Engineer: The site on this DUF3892 domain-containing protein from Bacillales sets aromatic side chains among acidic and basic ones, so a binder faces greasy surface and charges of both signs at close quarters. Our binder is a nanobody, numbered sequentially along its chain.

The target sequence is: MMNNERERFIAAQRNGDGDLTKFQTSSGRVLDYQQALQEVQSGSIAGVNVFKGKDDEMYIRGDADGDPTNNLDQLPQF

The starting nanobody is: EVKLVESGGGLVQPGGSLRLSCAASGGTSSYILAGWYRQTPGKQRDLVADILQAGSTNYGDSVKGRFTISRDNTKNTVYLQMNSLKPEDTAVYYCARKVALRSGYRKTLRGYWGQGTQVTVSS

Predicted structure:
């Protein structure tokens, strides 16, 4: 029986300045930031949402639902 | 380089109020969002509230109606007014500011964090 729960981000890569550059999903996929945005916008990733900045660009943030695992800055590195 | 300094924490009885401040200095004043997070021992940081550069606010369910995030852009400072405090609000509170970075086709957010301020709600 297939579980149709959405994936989650479980790990991240960061550049030398600490900026998030890639995400690993619970199914093992590796997405860059732009690919991750597309997945979040399509509703494929739980615990996160997309917002528009004043620069008219889209960004990913964790939901404010009381689940601290949604804090992307705390994801383990891979 | 942006530097964030939190202040306003302390010990307060249940039902009391505190106002946290997060002053930013250095680097660009431009940011995409600013926020408050809290952390208890043995747990990860939890989002309490954030505010977009455009002014839109977002609150965690456990604090909605009790906490208010606000800002004063002339002082480059973000505030968290905490009313009706409960023992479960006891935590270290961190402010954060996210700045947009672009390098060619790539965009990301760079996060800057303060060192944290302790809030203790206890009778």
């Amino acid at each position: 029986m297939m579980n149709n729960e959405r994936e989650r981000f479980i790990a991240a890569q960061r550049n030398g300045d600490g900026d998030l550059t890639k995400f690993q999903t619970s199914s093992g996929r590796v997405l860059d930031y732009q690919q991750a945005l597309q997945e979040v916008q399509s509703g494929s990733i739980a615990g996160v949402n997309v917002f528009k900045g004043k620069d008219d660009e889209m960004y990913i943030r964790g939901d404010a639902d009381g689940d601290p695992t949604n804090n992307l800055d705390q994801l383990p590195q891979f | 380089e942006v530097k964030l300094v939190e202040s306003g924490g302390g010990l307060v009885q249940p039902g009391g109020s505190l106002r946290l401040s997060c002053a930013a200095s250095g680097g660009t004043s431009s940011y995409i969002l600013a926020g408050w997070y809290r952390q208890t021992p043995g747990k990860q940081r939890d989002l309490v509230a954030d505010i977009l550069q455009a002014g839109s606010t977002n609150y965690g369910d456990s604090v909605k109606g009790r906490f208010t995030i606000s800002r004063d852009n002339t002082k480059n400072t973000v505030y968290l007014q905490m009313n009706s405090l409960k023992p479960e609000d006891t935590a270290v509170y961190y402010c954060a500011r996210k700045v947009a970075l672009r390098s060619g086709y790539r965009k990301t957010l760079r996060g800057y964090w303060g060192q944290g301020t302790q809030v203790t709600v206890s009778s």

Analyst: The structures here, and every verdict on whether a mutation helps, harms or spares binding, are computed rather than measured. Each mutant is compared with the parent sequence, meaning the best design up to that point.

Engineer: Does A54T with N58D cost us anything in binding to the target?

Analyst: No, it is predicted to gain binding, and both mutations enter the parent sequence. In CDR2, Ala54 has no lasting contact, whereas Thr54 grazes the target's Lys52 and Lys54. Asp58, like the asparagine before it, only brushes target Arg61 and Ala64, though its charge may suit the arginine. Binder Leu33 also gains packing against Arg61, and binder Lys107 against target Tyr33. Neither mutation can be credited alone.

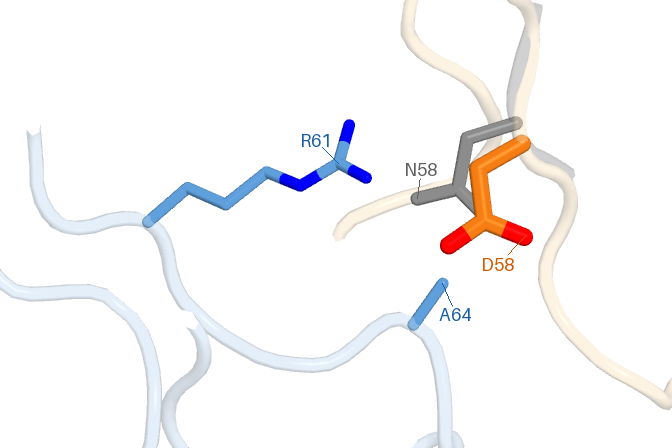
N58D beside target Arg61 and Ala64, with the old side chain gray, the new one orange and target residues blue. Only one of the repeated predictions is pictured each time, with dashes for its possible hydrogen bonds; some don't hold up in repeat predictions, and the text doesn't count them.

Engineer: Would L33I with D50E hurt how this binder sticks to the target?

Analyst: Yes, it's predicted to hurt badly. In the parent, Leu33 of CDR1 rests against target Phe51 and Arg61, and Asp50 of CDR2 forms a salt bridge with that same arginine. The mutant cannot be placed reliably on the target. Both mutations preserve chemical character, which suggests that branching or reach matters at one position or both.

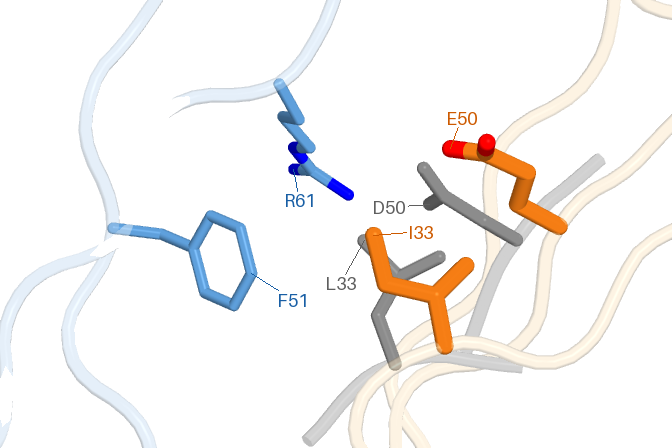
L33I and D50E with target Phe51 and Arg61.

Engineer: Tell me whether D50N with Y59W leaves binding better or worse than in the parent sequence.

Analyst: Far worse, by prediction, with no dependable bound structure. Asparagine keeps roughly the shape of Asp50 but lacks the charge that pairs with target Arg61. The binder's Tyr59, in CDR2, only skims target Ala64. The lost charge is a plausible cause, although the bulkier tryptophan may contribute.

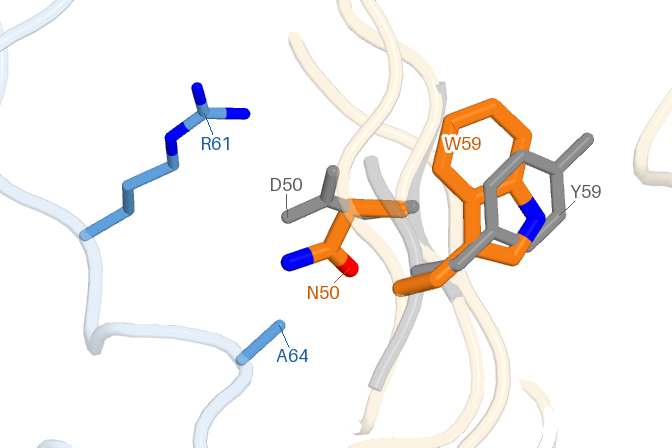
D50N and Y59W overlaid on the parent's pose, with target Arg61 and Ala64.

Engineer: Is it true that R106N would leave binding unaffected?

Analyst: Yes, predicted binding is essentially unaffected, and the parent sequence stays. Neither arginine nor asparagine at this CDR3 position holds a steady contact with the target here, so there appears to be little to lose.

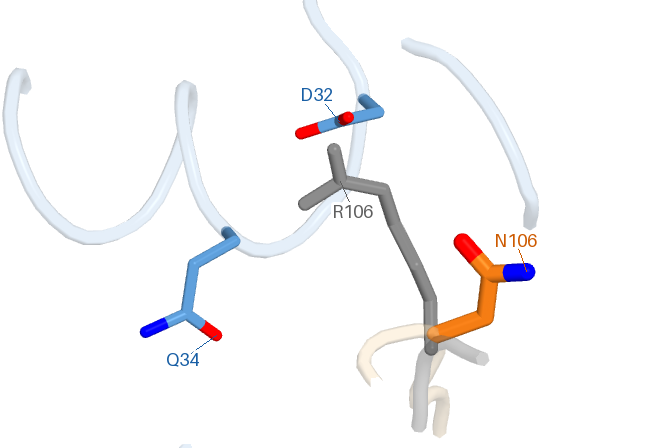
R106N with target Asp32 and Gln34.

Engineer: Would the nanobody bind better or worse after R110K?

Analyst: Worse, according to the prediction. Arg110 in CDR3 lies against Asp17 and Asp19 in a target loop and forms salt bridges with them. Lysine keeps the charge, yet the mutant's placement becomes uncertain. Arginine's broad, flat guanidinium group probably spans those carboxylates better than lysine's compact amine can.

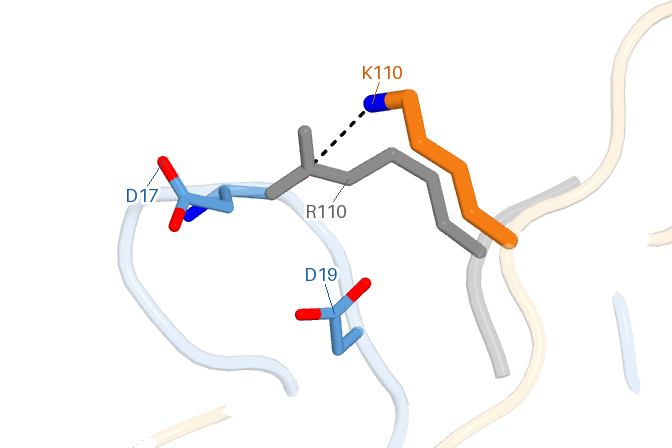
R110K with target Asp17 and Asp19.

Engineer: What consequence does R106K with R110Y have for binding?

Analyst: Computed binding becomes much weaker, and no trustworthy complex emerges. The binder's Arg106 has no stable partner in this parent, while tyrosine at 110 cannot form salt bridges with target Asp17 and Asp19. That points toward R110Y, though the pairing leaves its share uncertain.

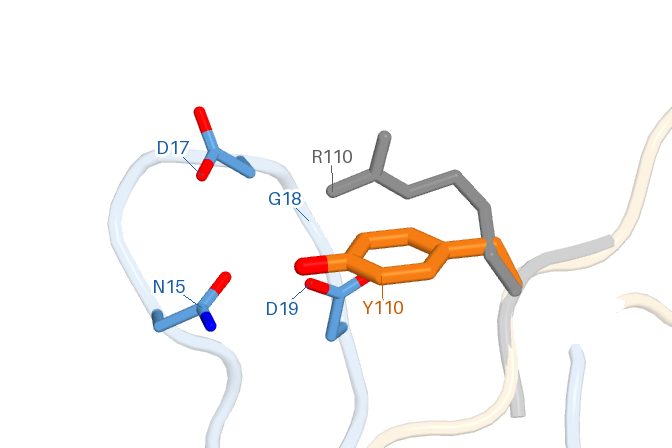
R110Y overlaid on the parent's pose, with target Asn15, Asp17, Gly18 and Asp19.

Engineer: Does I32P with T108N cost us any binding?

Analyst: Yes, a large loss is predicted, leaving the bound arrangement unresolved. In the parent, Ile32 of CDR1 sits against target Phe51 and Tyr59. Thr108 of CDR3 touches target Asp19 and hydrogen-bonds to the backbone of Leu20. Proline may distort CDR1, and asparagine may misplace that hydrogen bond, but the effects can't be separated.

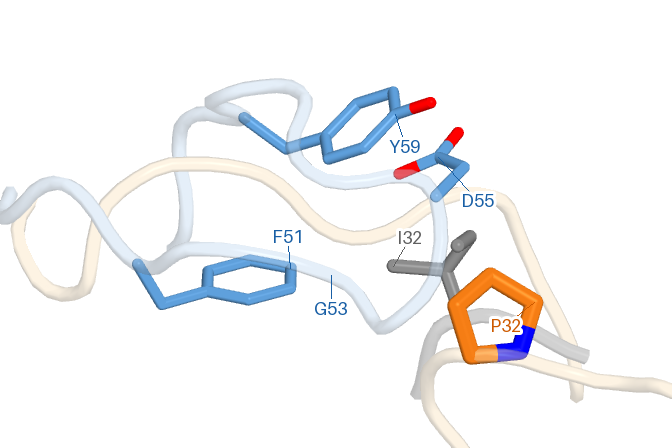
I32P overlaid on the parent's pose, with target Phe51, Gly53, Asp55 and Tyr59.

Engineer: Would D50G hurt the binder's hold on the target?

Analyst: Yes, it's expected to hurt severely. Glycine removes the carboxylate that meets target Arg61, and the mutant has no convincing fit. Losing the salt bridge is the likely reason, although glycine could also loosen the backbone.

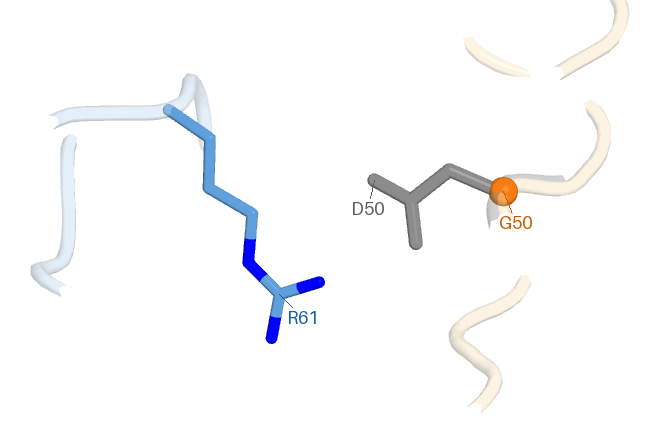
D50G overlaid on the parent's pose, with target Arg61.

Engineer: Tell me whether I32T binds better or worse than the parent sequence.

Analyst: Much worse in the prediction, with no reliable placement. Threonine is branched like isoleucine, but smaller and polar. The target's Phe51 and Tyr59, both on strands, seem to need a fuller hydrophobic partner against their rings.

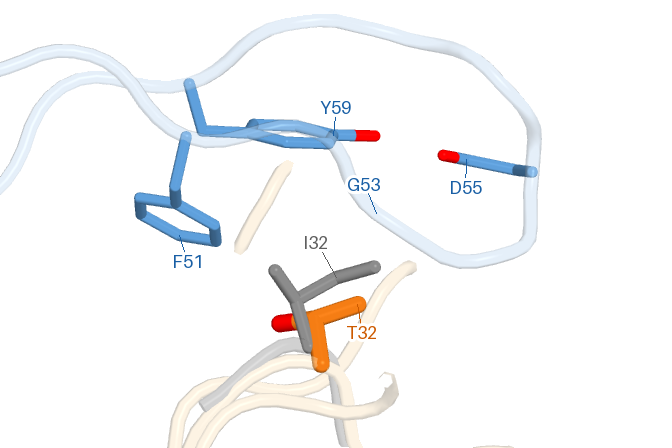
I32T overlaid on the parent's pose, with target Phe51, Gly53, Asp55 and Tyr59.

Engineer: Is it true that L33K would make no difference to binding?

Analyst: No, modelled binding drops sharply, and the complex is too uncertain to read. Leu33 offers a nonpolar surface to target Phe51 and Arg61. Lysine would bring a positive charge beside that arginine and probably fit the ring less snugly.

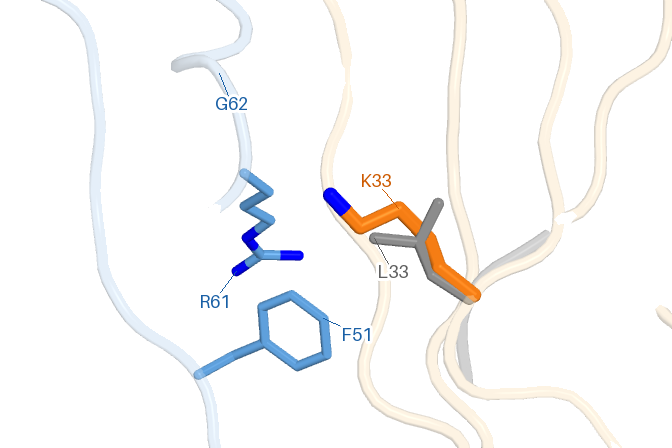
L33K overlaid on the parent's pose, with target Phe51, Arg61 and Gly62.

Engineer: Would binding be better or worse after D50L?

Analyst: Far worse, as computed, and without a credible bound structure. Leucine resembles aspartate in outline but offers target Arg61 neither charge nor hydrogen bonds. Filling the space is apparently insufficient.

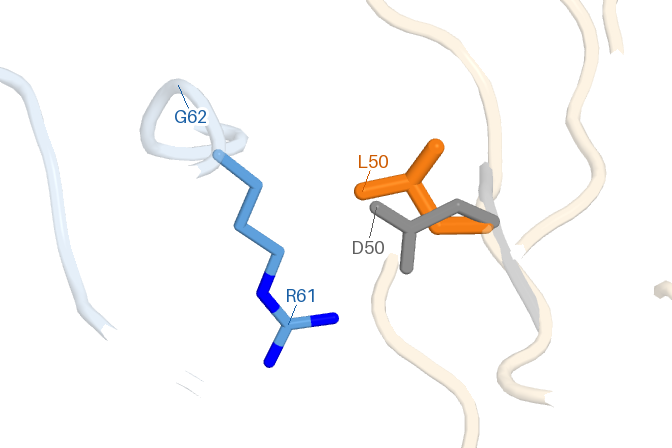
D50L overlaid on the parent's pose, with target Arg61 and Gly62.

Engineer: What does D50A do to binding?

Analyst: Predicted binding becomes far weaker, and the mutant finds no settled position. Alanine also gives up the salt bridge to target Arg61, without glycine's flexibility or leucine's bulk. The missing carboxylate is the simplest explanation common to all three.

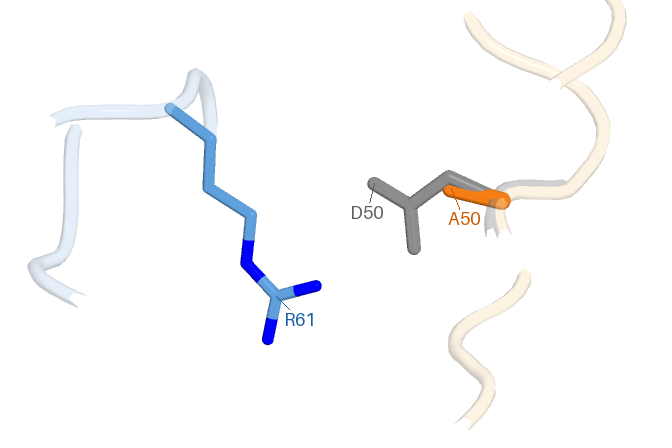
D50A overlaid on the parent's pose, with target Arg61.

Engineer: Does Q53D cost us anything in binding?

Analyst: No, it gains predicted binding and joins the parent sequence. Gln53 in CDR2 leans on target Lys54. Aspartate keeps that contact, adds packing against target Gly53 and hydrogen-bonds to the Lys54 backbone, while binder Thr54 also settles against Gly53. The shorter side chain seems to allow a closer fit. Its charge may suit the lysine, but no salt bridge appears.

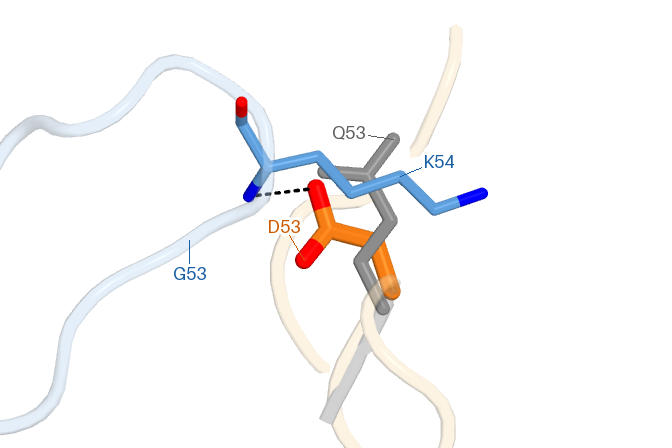
Q53D with target Gly53 and Lys54.

Engineer: Would D58G with R106H hurt how the nanobody sticks?

Analyst: Yes, it's predicted to hurt. Glycine gives up Asp58's light touch on target Arg61 and Ala64. In the current parent, Arg106 forms a salt bridge with target Asp32, whereas histidine finds no regular partner. Either loss could contribute.

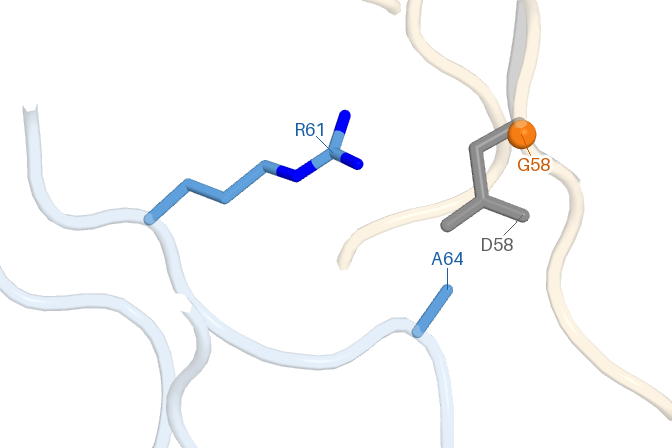
D58G with target Arg61 and Ala64.

Engineer: Tell me whether L33Q with D53F leaves binding better or worse.

Analyst: Much worse, as modelled, with no clear binding geometry. Glutamine puts a polar amide where Leu33 meets target Phe51 and Arg61. Phenylalanine adds bulk near target Gly53, and its ring cannot replace Asp53's hydrogen bond to the Lys54 backbone. Both are plausible liabilities.

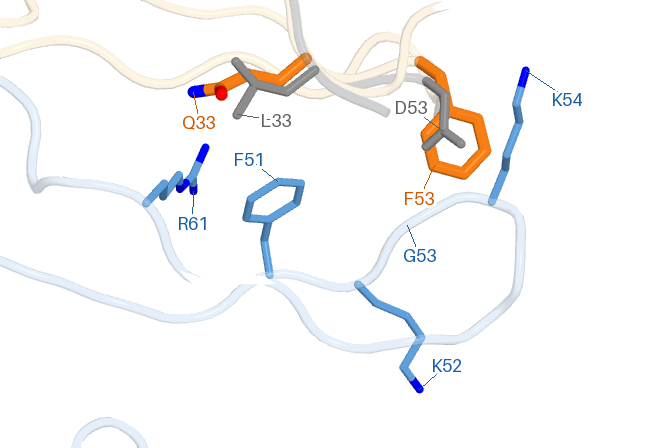
D53F and L33Q with target Phe51, Lys52, Gly53, Lys54 and Arg61.

Engineer: Is it true that R106Y with G111S would leave binding unaffected?

Analyst: No, predicted binding rises greatly, and this mutant becomes the parent sequence. Tyr106 trades arginine's salt bridge with target Asp32 for a hydrogen bond to target Asn15. Where Gly111 has no steady contact, serine hydrogen-bonds to Asp73 in a target helix.

Elsewhere in CDR3, Arg102 gains a salt bridge with target Asp55 and a hydrogen bond to target Tyr59, and Tyr105 now hydrogen-bonds to target Asp32. The whole loop may be seated better, and the credit belongs to the pair.

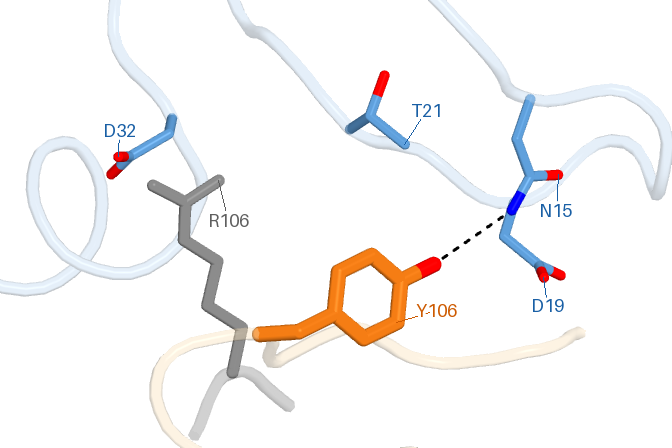
R106Y with target Asn15, Asp19, Thr21 and Asp32.

Engineer: Would the binder bind better or worse after Y59L with L109W?

Analyst: Far worse, by prediction, so neither is kept. Binder position 59 grazes target Ala64 with either side chain. Leu109 in CDR3 nestles against target Phe51 and Tyr59. Tryptophan keeps the tyrosine but leaves Phe51, reaching target Leu20, Tyr33, Leu72 and Asp73 and hydrogen-bonding to Tyr33 and the Ile60 backbone.

Other contacts appear too, including a salt bridge from binder Lys107 to target Asp55. Meanwhile binder Ile32 loses target Gly53, and binder Arg102 loses its bridge to Asp55 and its packing against target Glu57. The large ring may disturb the fit, but the contacts alone don't explain so large a drop.

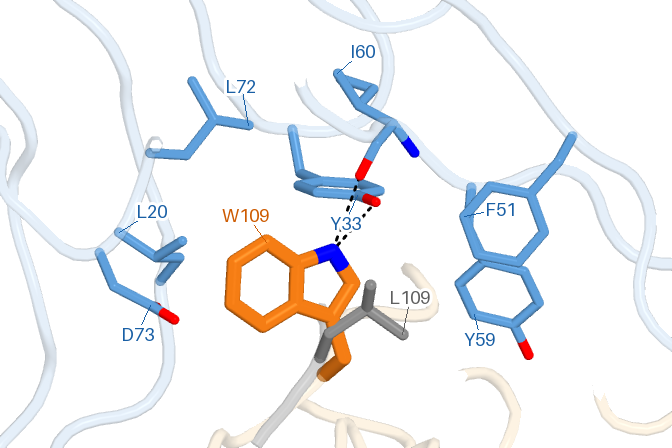
L109W with target Leu20, Tyr33, Phe51, Tyr59, Ile60, Leu72 and Asp73.

Engineer: Which design comes out best overall?

Analyst: The one carrying Q53D, A54T, N58D, R106Y and G111S. It is predicted to bind far better than the start, and its interface is modelled with confidence.

Its sequence is: EVKLVESGGGLVQPGGSLRLSCAASGGTSSYILAGWYRQTPGKQRDLVADILDTGSTDYGDSVKGRFTISRDNTKNTVYLQMNSLKPEDTAVYYCARKVALRSGYYKTLRSYWGQGTQVTVSS

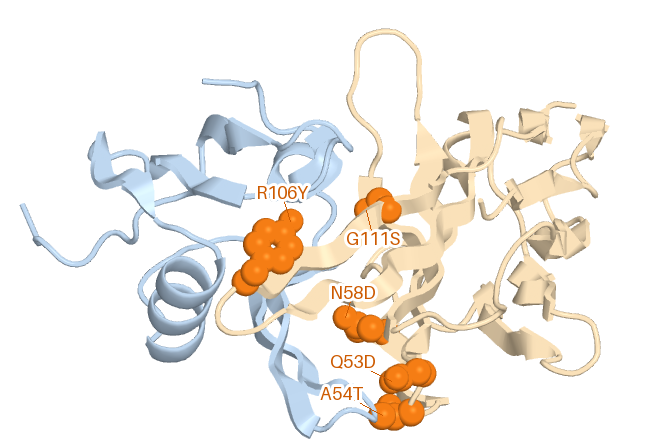
The whole final complex, with the target pale blue, the binder pale orange and side chains that differ from the start as orange spheres.

Engineer: So what does this target want from a binder?

Analyst: The predictions favor aliphatic side chains over its aromatic patch: binder Ile32 and Leu109 against target Phe51 and Tyr59, and binder Leu33 against Phe51 and Arg61. Around that patch they favor charges of a particular shape, with binder Asp50 facing target Arg61 and binder Arg110 spanning target Asp17 and Asp19.

They also favor well-placed polar groups: Asp53 at the target's Lys54 backbone, Thr54 together with Asp58, and Tyr106 together with Ser111, which reach target Asn15 and Asp73. The binder's Lys98, Arg102 and Lys107 pair with further target acids, and framework residues 44 to 47 and Trp113 add contact, though no mutant tests them.

They argue against removing the carboxylate at binder position 50, putting polar side chains at 32 or 33, or substituting even lysine at 110. Large aromatics at 53 and 109 are suspect too, although each appears only alongside another mutation. On this surface, a side chain that touches more of the target does not necessarily improve predicted binding.